# Substitutions in a nanobody designed against GALT6

The target was hydroxyproline O-galactosyltransferase GALT6 from Arabidopsis thaliana.

Target sequence: NIMELPCGLTLGSHITVVGKPRAAHSEKDPKISMLKEGDEAVKVSQFKLELQGLKAVEGEEPPRILHLNPRLKGDWSGKPVIEQNTCYRMQWGSAQRCEGWRSRDDEETVDGQVKCEKWARDDSITSKEEESSKAASWWLSRLIGRSKKVTVEWPFPFTVDKLFVLTLSAGLEGYHVSVDGKHVTSFPYRTGFTLEDATGLTINGDIDVHSVFAG

Starting nanobody, numbered sequentially along the chain: QLQLQESGPGLVKPSETLSLTCTVSGGSISSGGYYWGWIRQPPGKGLEWIGHIDYSGSTYYNPSLENRVTISVDTSKNQFSLKLSSVTAADTAVYYCARGRTYSWNEVLFDYRGQGTLVTVSS

Co-folded model of the target and the binder:
Amino acid sequence: NIMELPCGLTLGSHITVVGKPRAAHSEKDPKISMLKEGDEAVKVSQFKLELQGLKAVEGEEPPRILHLNPRLKGDWSGKPVIEQNTCYRMQWGSAQRCEGWRSRDDEETVDGQVKCEKWARDDSITSKEEESSKAASWWLSRLIGRSKKVTVEWPFPFTVDKLFVLTLSAGLEGYHVSVDGKHVTSFPYRTGFTLEDATGLTINGDIDVHSVFAG
Amino acid sequence: QLQLQESGPGLVKPSETLSLTCTVSGGSISSGGYYWGWIRQPPGKGLEWIGHIDYSGSTYYNPSLENRVTISVDTSKNQFSLKLSSVTAADTAVYYCARGRTYSWNEVLFDYRGQGTLVTVSS
Repeated sequence: NIMELPCGLTLGSHITVVGKPRAAHSEKDPKISMLKEGDEAVKVSQFKLELQGLKAVEGEEPPRILHLNPRLKGDWSGKPVIEQNTCYRMQWGSAQRCEGWRSRDDEETVDGQVKCEKWARDDSITSKEEESSKAASWWLSRLIGRSKKVTVEWPFPFTVDKLFVLTLSAGLEGYHVSVDGKHVTSFPYRTGFTLEDATGLTINGDIDVHSVFAG
Repeated sequence: QLQLQESGPGLVKPSETLSLTCTVSGGSISSGGYYWGWIRQPPGKGLEWIGHIDYSGSTYYNPSLENRVTISVDTSKNQFSLKLSSVTAADTAVYYCARGRTYSWNEVLFDYRGQGTLVTVSS
């Protein structure tokens, strides 16, 4: 599952991937959990999409300029996550983890887009309403009861056996990933790599890739 | 902040055993979710994975070296070590100790690495 990008990417380039995640499979030695020998197998469904560059030295693996890793099942947190990173000369950089409900680290932006969208409702507006309505709701609770907190779950962007359309685009400050037309994550460019350095795309894991095209 | 520091002799005679120790600070070697390994770079060549050990004590070695490599852990000193037996000039390289995460793919990749130490195999 490789697409060549002979001249790399330029600002405004985008790549579209149409794919379908596969069902979880039993994994006795899953690298994404901490099972001991003899423990029960863990169900794993994950895939990776990677932009690659040119090797630093002959005989080494190409750098992974962007490693995008949706983990539908099997992550050590027990939740679906999307992890992004760079890997150069056998060394990962600092991982960006999108867990769907964390607000503090997720509020940084790349080209005005948040690094990680939330697939659970942000409580900041609800917290403001709770604080301002504490004075008012004290007497209101005595009269009629408590107003119900509105909870909306935004689903994880990938669903096993459901076709998705992923768009990876090159912005001014970083890469932007949308799934089915909704922004999911943005990954800032990392030191040492330019858009021209991204000369290849690979896709591997628990995924059936239907098409890949650049526009 | 996690730091890894290699130590050991910089010169080893042919046919003898290369022995290096990695001292870990700013973190515990017995924390789950990590493996601890060694990589090297011979002059003019790319990086080569040597092997690693996870927190459970399971070891994994590069098949090209596996009959000469032993990696072990001393949790009381927060250290892990490399022994490479029967060395030749081909084992001259910069050696790095490193930490990786156990939830990586089936790939041996690291998130922290020491500064490296040159080991020369020479008479």

All structures and binding outcomes here are computed predictions, with no measurements behind them.

## S58Y/T102Y/Y103D

Combining S58Y in the nanobody's CDR2 loop with T102Y/Y103D in CDR3 was predicted to weaken binding greatly. Originally, binder S58 had no lasting contact, T102 grazed target residues K31 through M34, and Y103 rested against target R71 and W76. The mutant could not be placed reliably on GALT6, so its contacts offered no explanation, and the starting design stayed.

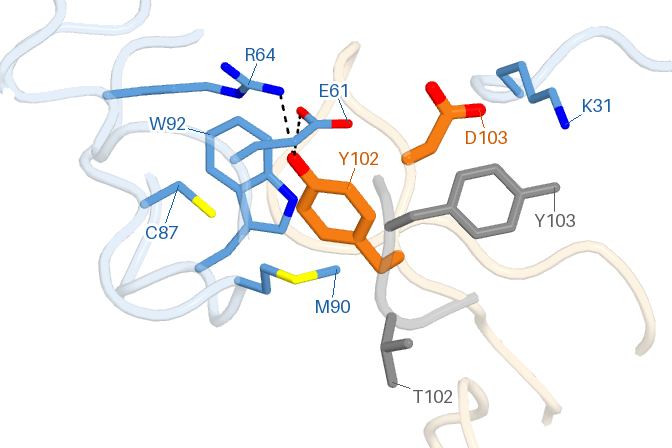
T102Y/Y103D with target K31, R64 and W92, the old binder overlaid on the new pose (old side chains gray, new ones orange, target residues blue). These views use one predicted model apiece and draw its polar contacts as dashes; the text counts only contacts that most of the models share.

## R101Y/T102Y/Y103D

The CDR3 mutant R101Y/T102Y/Y103D probably scored below the starting design and was dropped. Binder R101 had formed a salt bridge with target E83, despite lying near the like-charged R71. In the mutant's shifted pose, Y101 hydrogen-bonded to target K31, Y102 to target E61 and R64, and D103 to target W92 through a backbone bond. These contacts may not have repaid the loss of the salt bridge and of Y103's aromatic packing.

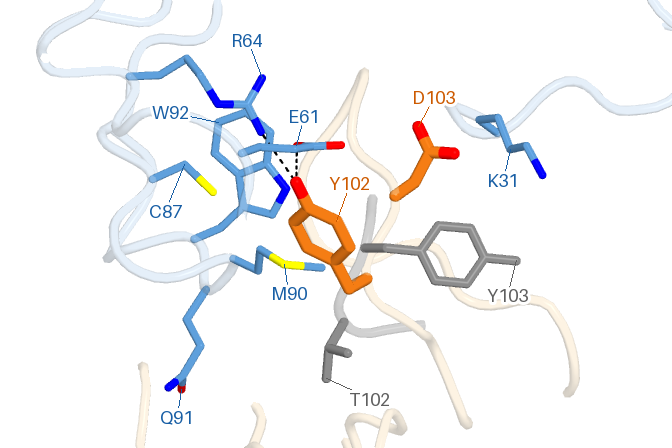
T102Y/Y103D with target K31, E61, R64 and W92, the old binder overlaid on the new pose.

## T102Y/Y103Q

T102Y/Y103Q in CDR3 was predicted to strengthen binding and became the best design so far. Where threonine had only brushed the surface, the larger Y102 packed against target K31, as binder N106 now did too. Q103 gave up the old ring's packing on target R71 and W76, but made backbone hydrogen bonds with K31 and R71. Closer engagement around target K31 plausibly explained the gain, though neither substitution was tested alone.

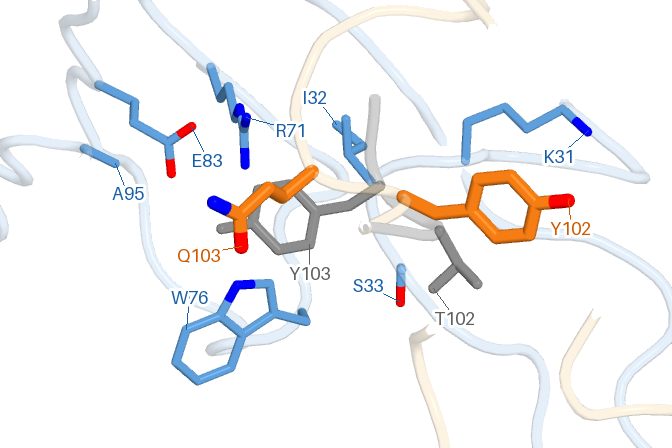
T102Y/Y103Q with target K31, I32, R71 and W76.

## G100Y/Q103D

With G100Y/Q103D in CDR3, the nanobody was probably less likely to bind, by the model, than the best design so far, which was retained. Binder position 100 made no steady target contact as either glycine or tyrosine. D103 lost the glutamine's backbone hydrogen bonds and merely skimmed target K31 and I32, while the bond from framework R113 to target Q91 also disappeared. The mutant seemed to surrender polar contacts for little in return.

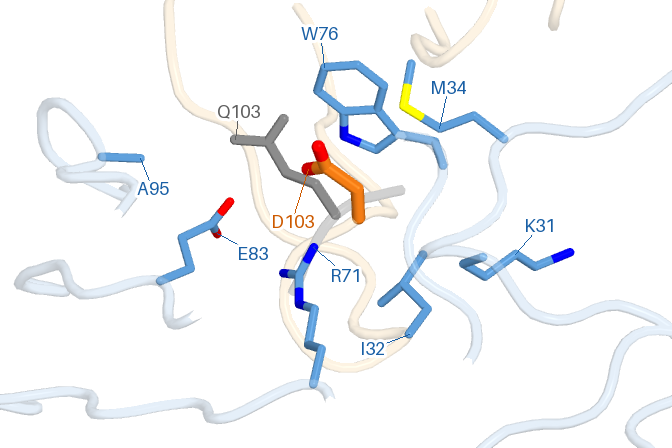
Q103D with target K31, I32 and R71.

## Q103D/V108Y

Q103D/V108Y, also in CDR3, was predicted to be harmless but no improvement, and was not kept. D103 again lost the backbone bonds to target K31 and R71, and binder N106 stopped packing against K31. Tyrosine at 108, like valine, only grazed target M90. The level outcome suggested that those bonds were dispensable, and that G100Y may have contributed to the previous mutant's probable decline.

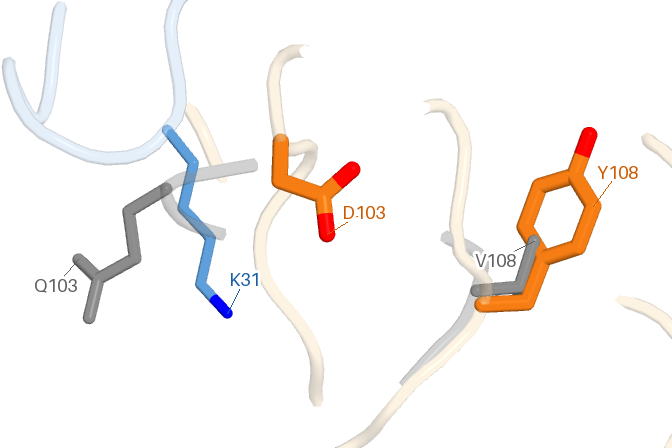
Q103D/V108Y with target K31, the old binder overlaid on the new pose.

## E107W/D111V

The CDR3 pair E107W/D111V scored far below the best design so far and was discarded. Binder E107 had formed salt bridges with target K48 and R64, whereas D111 had only lightly touched target Q91 and W92. No dependable pose emerged for the mutant. Putting a bulky, neutral ring in place of a carboxylate that faced positive charges was a likely cause, although D111V could also have mattered.

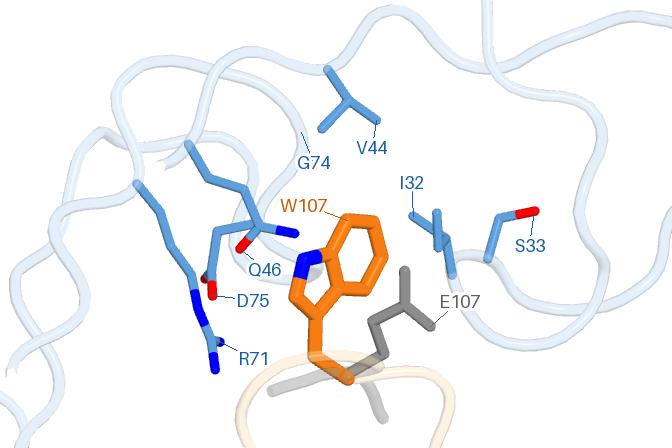
E107W with target I32, V44, Q46 and R71, the old binder overlaid on the new pose.

## Q103Y/S104D

The mutant carrying Q103Y/S104D in CDR3 was predicted to bind slightly more tightly and became the best design so far. The restored Y103 traded backbone bonds with target K31 and R71 for packing against target W92. Binder S104 had leaned on that tryptophan, but D104 scarcely reached it. Elsewhere, binder F110 gained packing on target M90, while N106 lost its packing on K31. The added nonpolar contact may have narrowly outweighed the losses.

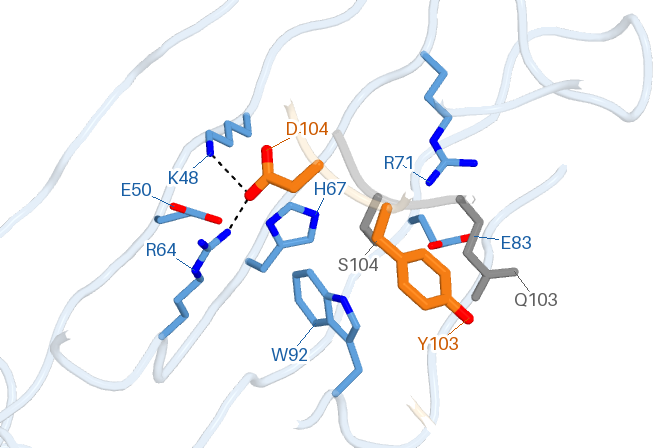
Q103Y/S104D with target R64, R71 and W92.

## Y103D/D104E

Y103D/D104E in CDR3 was predicted to be very harmful, so the best design so far kept Y103 and D104. The substitutions removed the ring lying against target W92 and lengthened an acidic side chain that had made little contact. Neighbouring negative charges can repel each other and are costly to bury, but without a trustworthy pose that explanation remained a guess.

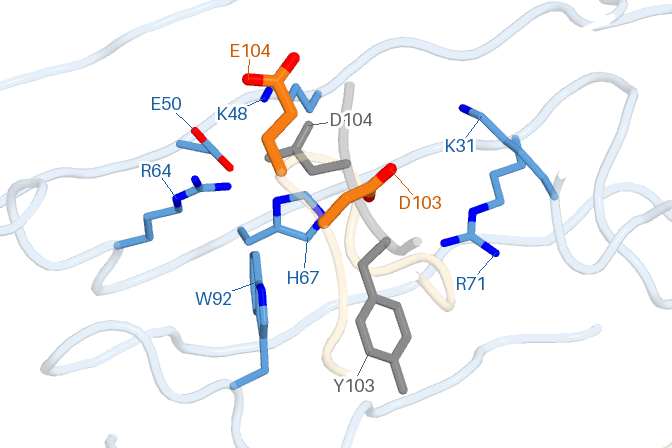
Y103D/D104E with target K31, R64 and W92.

## Y103D/D104S/E107D

The CDR3 mutant Y103D/D104S/E107D was predicted to bind more weakly than the best design so far and was set aside. D103 exchanged packing on target W92 for a salt bridge with R64, and S104 hydrogen-bonded to target Q46. D107 still paired with target R64 but no longer with K48. Aspartate is one methylene shorter than glutamate, so reach may have mattered as well as charge at 107, although E107D was not isolated.

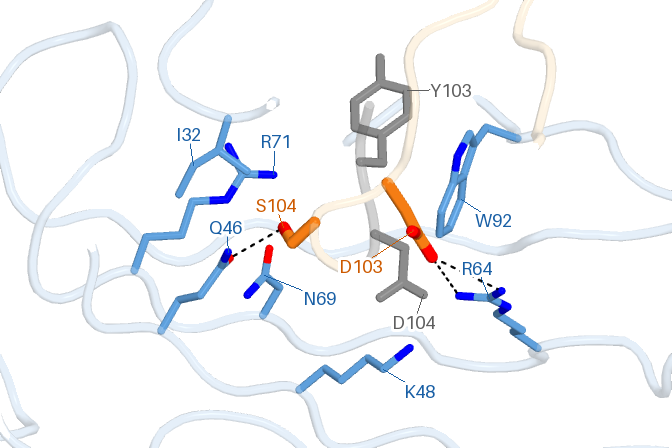
Y103D/D104S with target Q46, K48, R64 and W92.

## Y103D/D104A

Y103D/D104A in CDR3 scored above the best design so far and replaced it. D103 made only glancing contact with target K31, I32 and W92. A104, however, settled against target I32, and binder W105 gained packing on target N204. A methyl group suits an isoleucine neighbour better than a carboxylate does. This mutant differed from Y103D/D104E only at 104, so alongside D103 the model strongly preferred alanine to glutamate there.

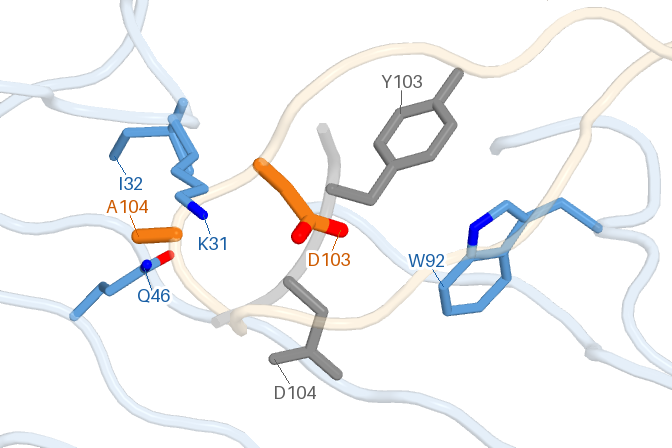
Y103D/D104A with target K31, I32 and W92, the old binder overlaid on the new pose.

## Y102E/W105Q/E107D

Y102E/W105Q/E107D in CDR3 made the nanobody far less likely to bind, by the model, and was rejected. Binder Y102 had lain against target K31 and M34, W105 had nestled among target Q46, F47, K48, N69, N204 and G205, and E107 had bridged to K48 and R64. The mutant had no convincing pose. Losing broad aromatic surfaces while shortening the acid probably removed too much support, but the individual effects could not be separated.

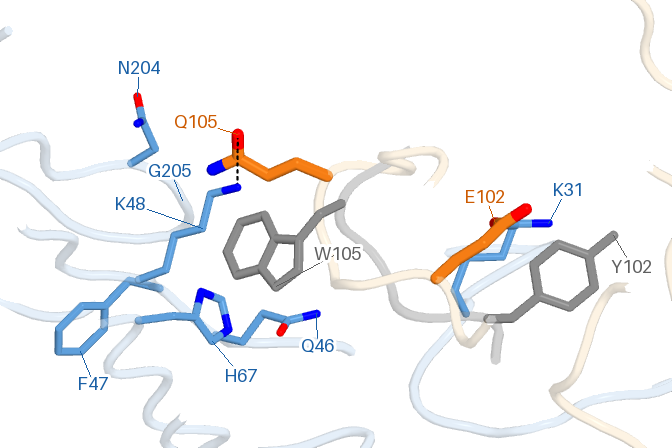
Y102E/W105Q with target K31, Q46, F47, K48 and N204.

## G32R/G33H/A104L/Y112H

G32R/G33H in CDR1 together with A104L/Y112H in CDR3 was predicted to be helpful, and all were carried forward. Whereas alanine had rested on target I32, L104 packed against target L35, V44, Q46 and G74 and made a backbone hydrogen bond with Q46. Binder W105 lost its packing on target N204.

The other new side chains stayed peripheral: R32 brushed target M34 and E37, H33 had no persistent contact, and H112 grazed target Q91. Leucine filling a partly hydrophobic patch was the most plausible source of the gain, although no mutant tested it separately.

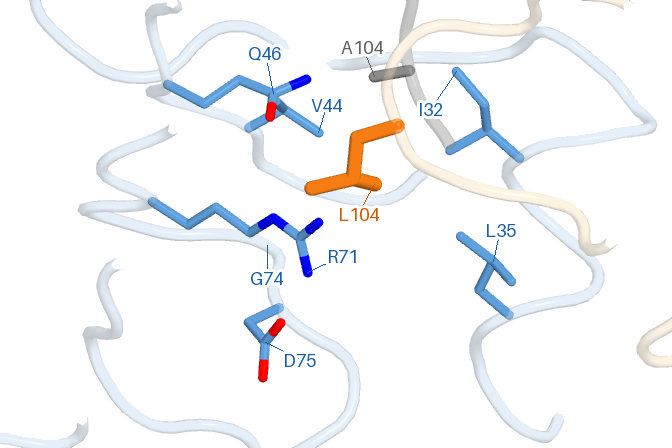
A104L with target I32, L35, V44, Q46 and G74.

## H33S/N106Q

H33S in CDR1 with N106Q in CDR3 was predicted to weaken binding slightly and was not adopted. Neither histidine nor serine at binder position 33 engaged the target steadily. N106 had hydrogen-bonded to target D29, whereas the longer Q106 packed against D29 and I32 without that bond. The shorter amide may have been better placed to donate a hydrogen bond to the carboxylate.

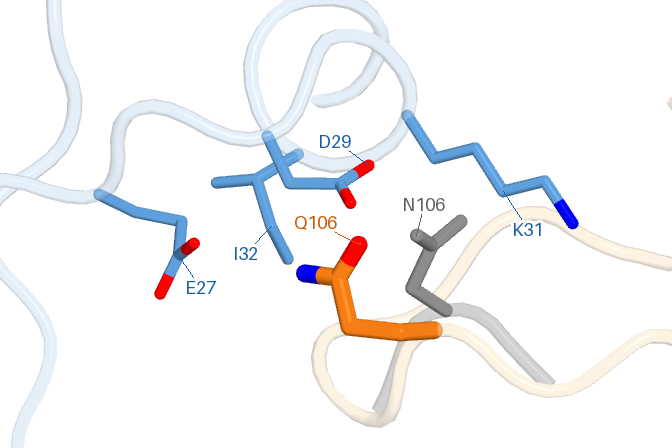
N106Q with target D29, K31 and I32.

## Y102W

The single CDR3 substitution Y102W scored about level with the best design so far, and tyrosine was retained. Either ring packed against target K31, M34 and L35, suggesting that tyrosine already covered the useful surface. Binder R32 gained a salt bridge and Y55 a hydrogen bond with target D39, while binder Y60 lost its packing on K31. These changes brought no clear net benefit.

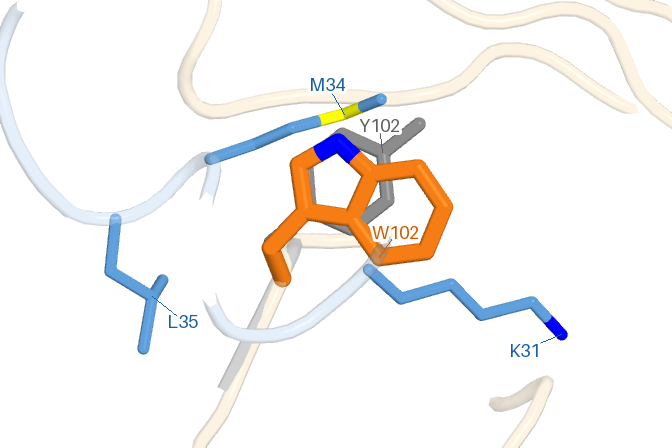
Y102W with target K31, M34 and L35.

## The resulting design

The best design overall carried G32R/G33H/T102Y/Y103D/S104L/Y112H relative to the starting nanobody. It was predicted to bind far more tightly than the start, and its interface was modelled with confidence.

Final sequence: QLQLQESGPGLVKPSETLSLTCTVSGGSISSRHYYWGWIRQPPGKGLEWIGHIDYSGSTYYNPSLENRVTISVDTSKNQFSLKLSSVTAADTAVYYCARGRYDLWNEVLFDHRGQGTLVTVSS

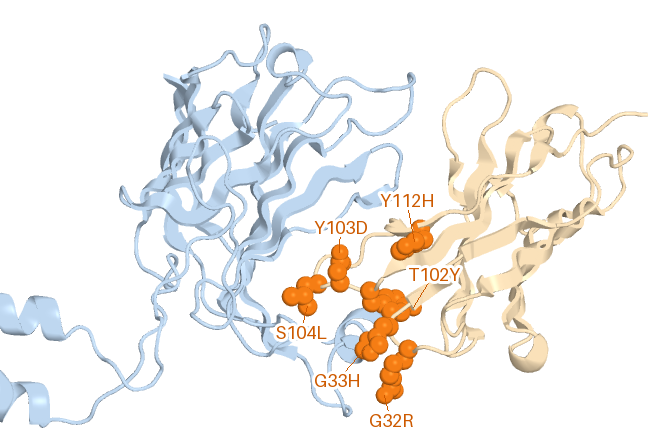
The whole final complex, with GALT6 pale blue, the nanobody pale orange and side chains that differ from the start as orange spheres.

## What GALT6 wanted from a binder

The predictions favored an interface carried mainly by CDR3. Binder position 102 suited an aromatic ring against target K31, M34 and L35, and 104 suited a nonpolar side chain, with leucine reaching target L35 and V44. Every improved design kept W105, which ended up packed along target Q46, F47 and K48 and hydrogen-bonded to Q46 and N69. Polar contacts appeared sensitive to length, favoring asparagine at 106 for target D29 and glutamate at 107 for target K48 and R64.

Other supporting residues were never varied. Binder L109 packed against target C87, M90 and W92, and F110 paired its backbone with those of M90 and W92. Framework I39 and W49 also met target M90, and L47 met E60 and R89, while Y55 and Y60 in CDR2 rested on target M34 and K31, respectively.

The predictions disfavored combinations that removed the rings at 102 and 105, replaced E107, or put acids at both 103 and 104. Aspartate at 103 was not itself something to avoid: it appeared in some of the lowest-scoring mutants and in the best design, so it had to be judged together with its neighbours.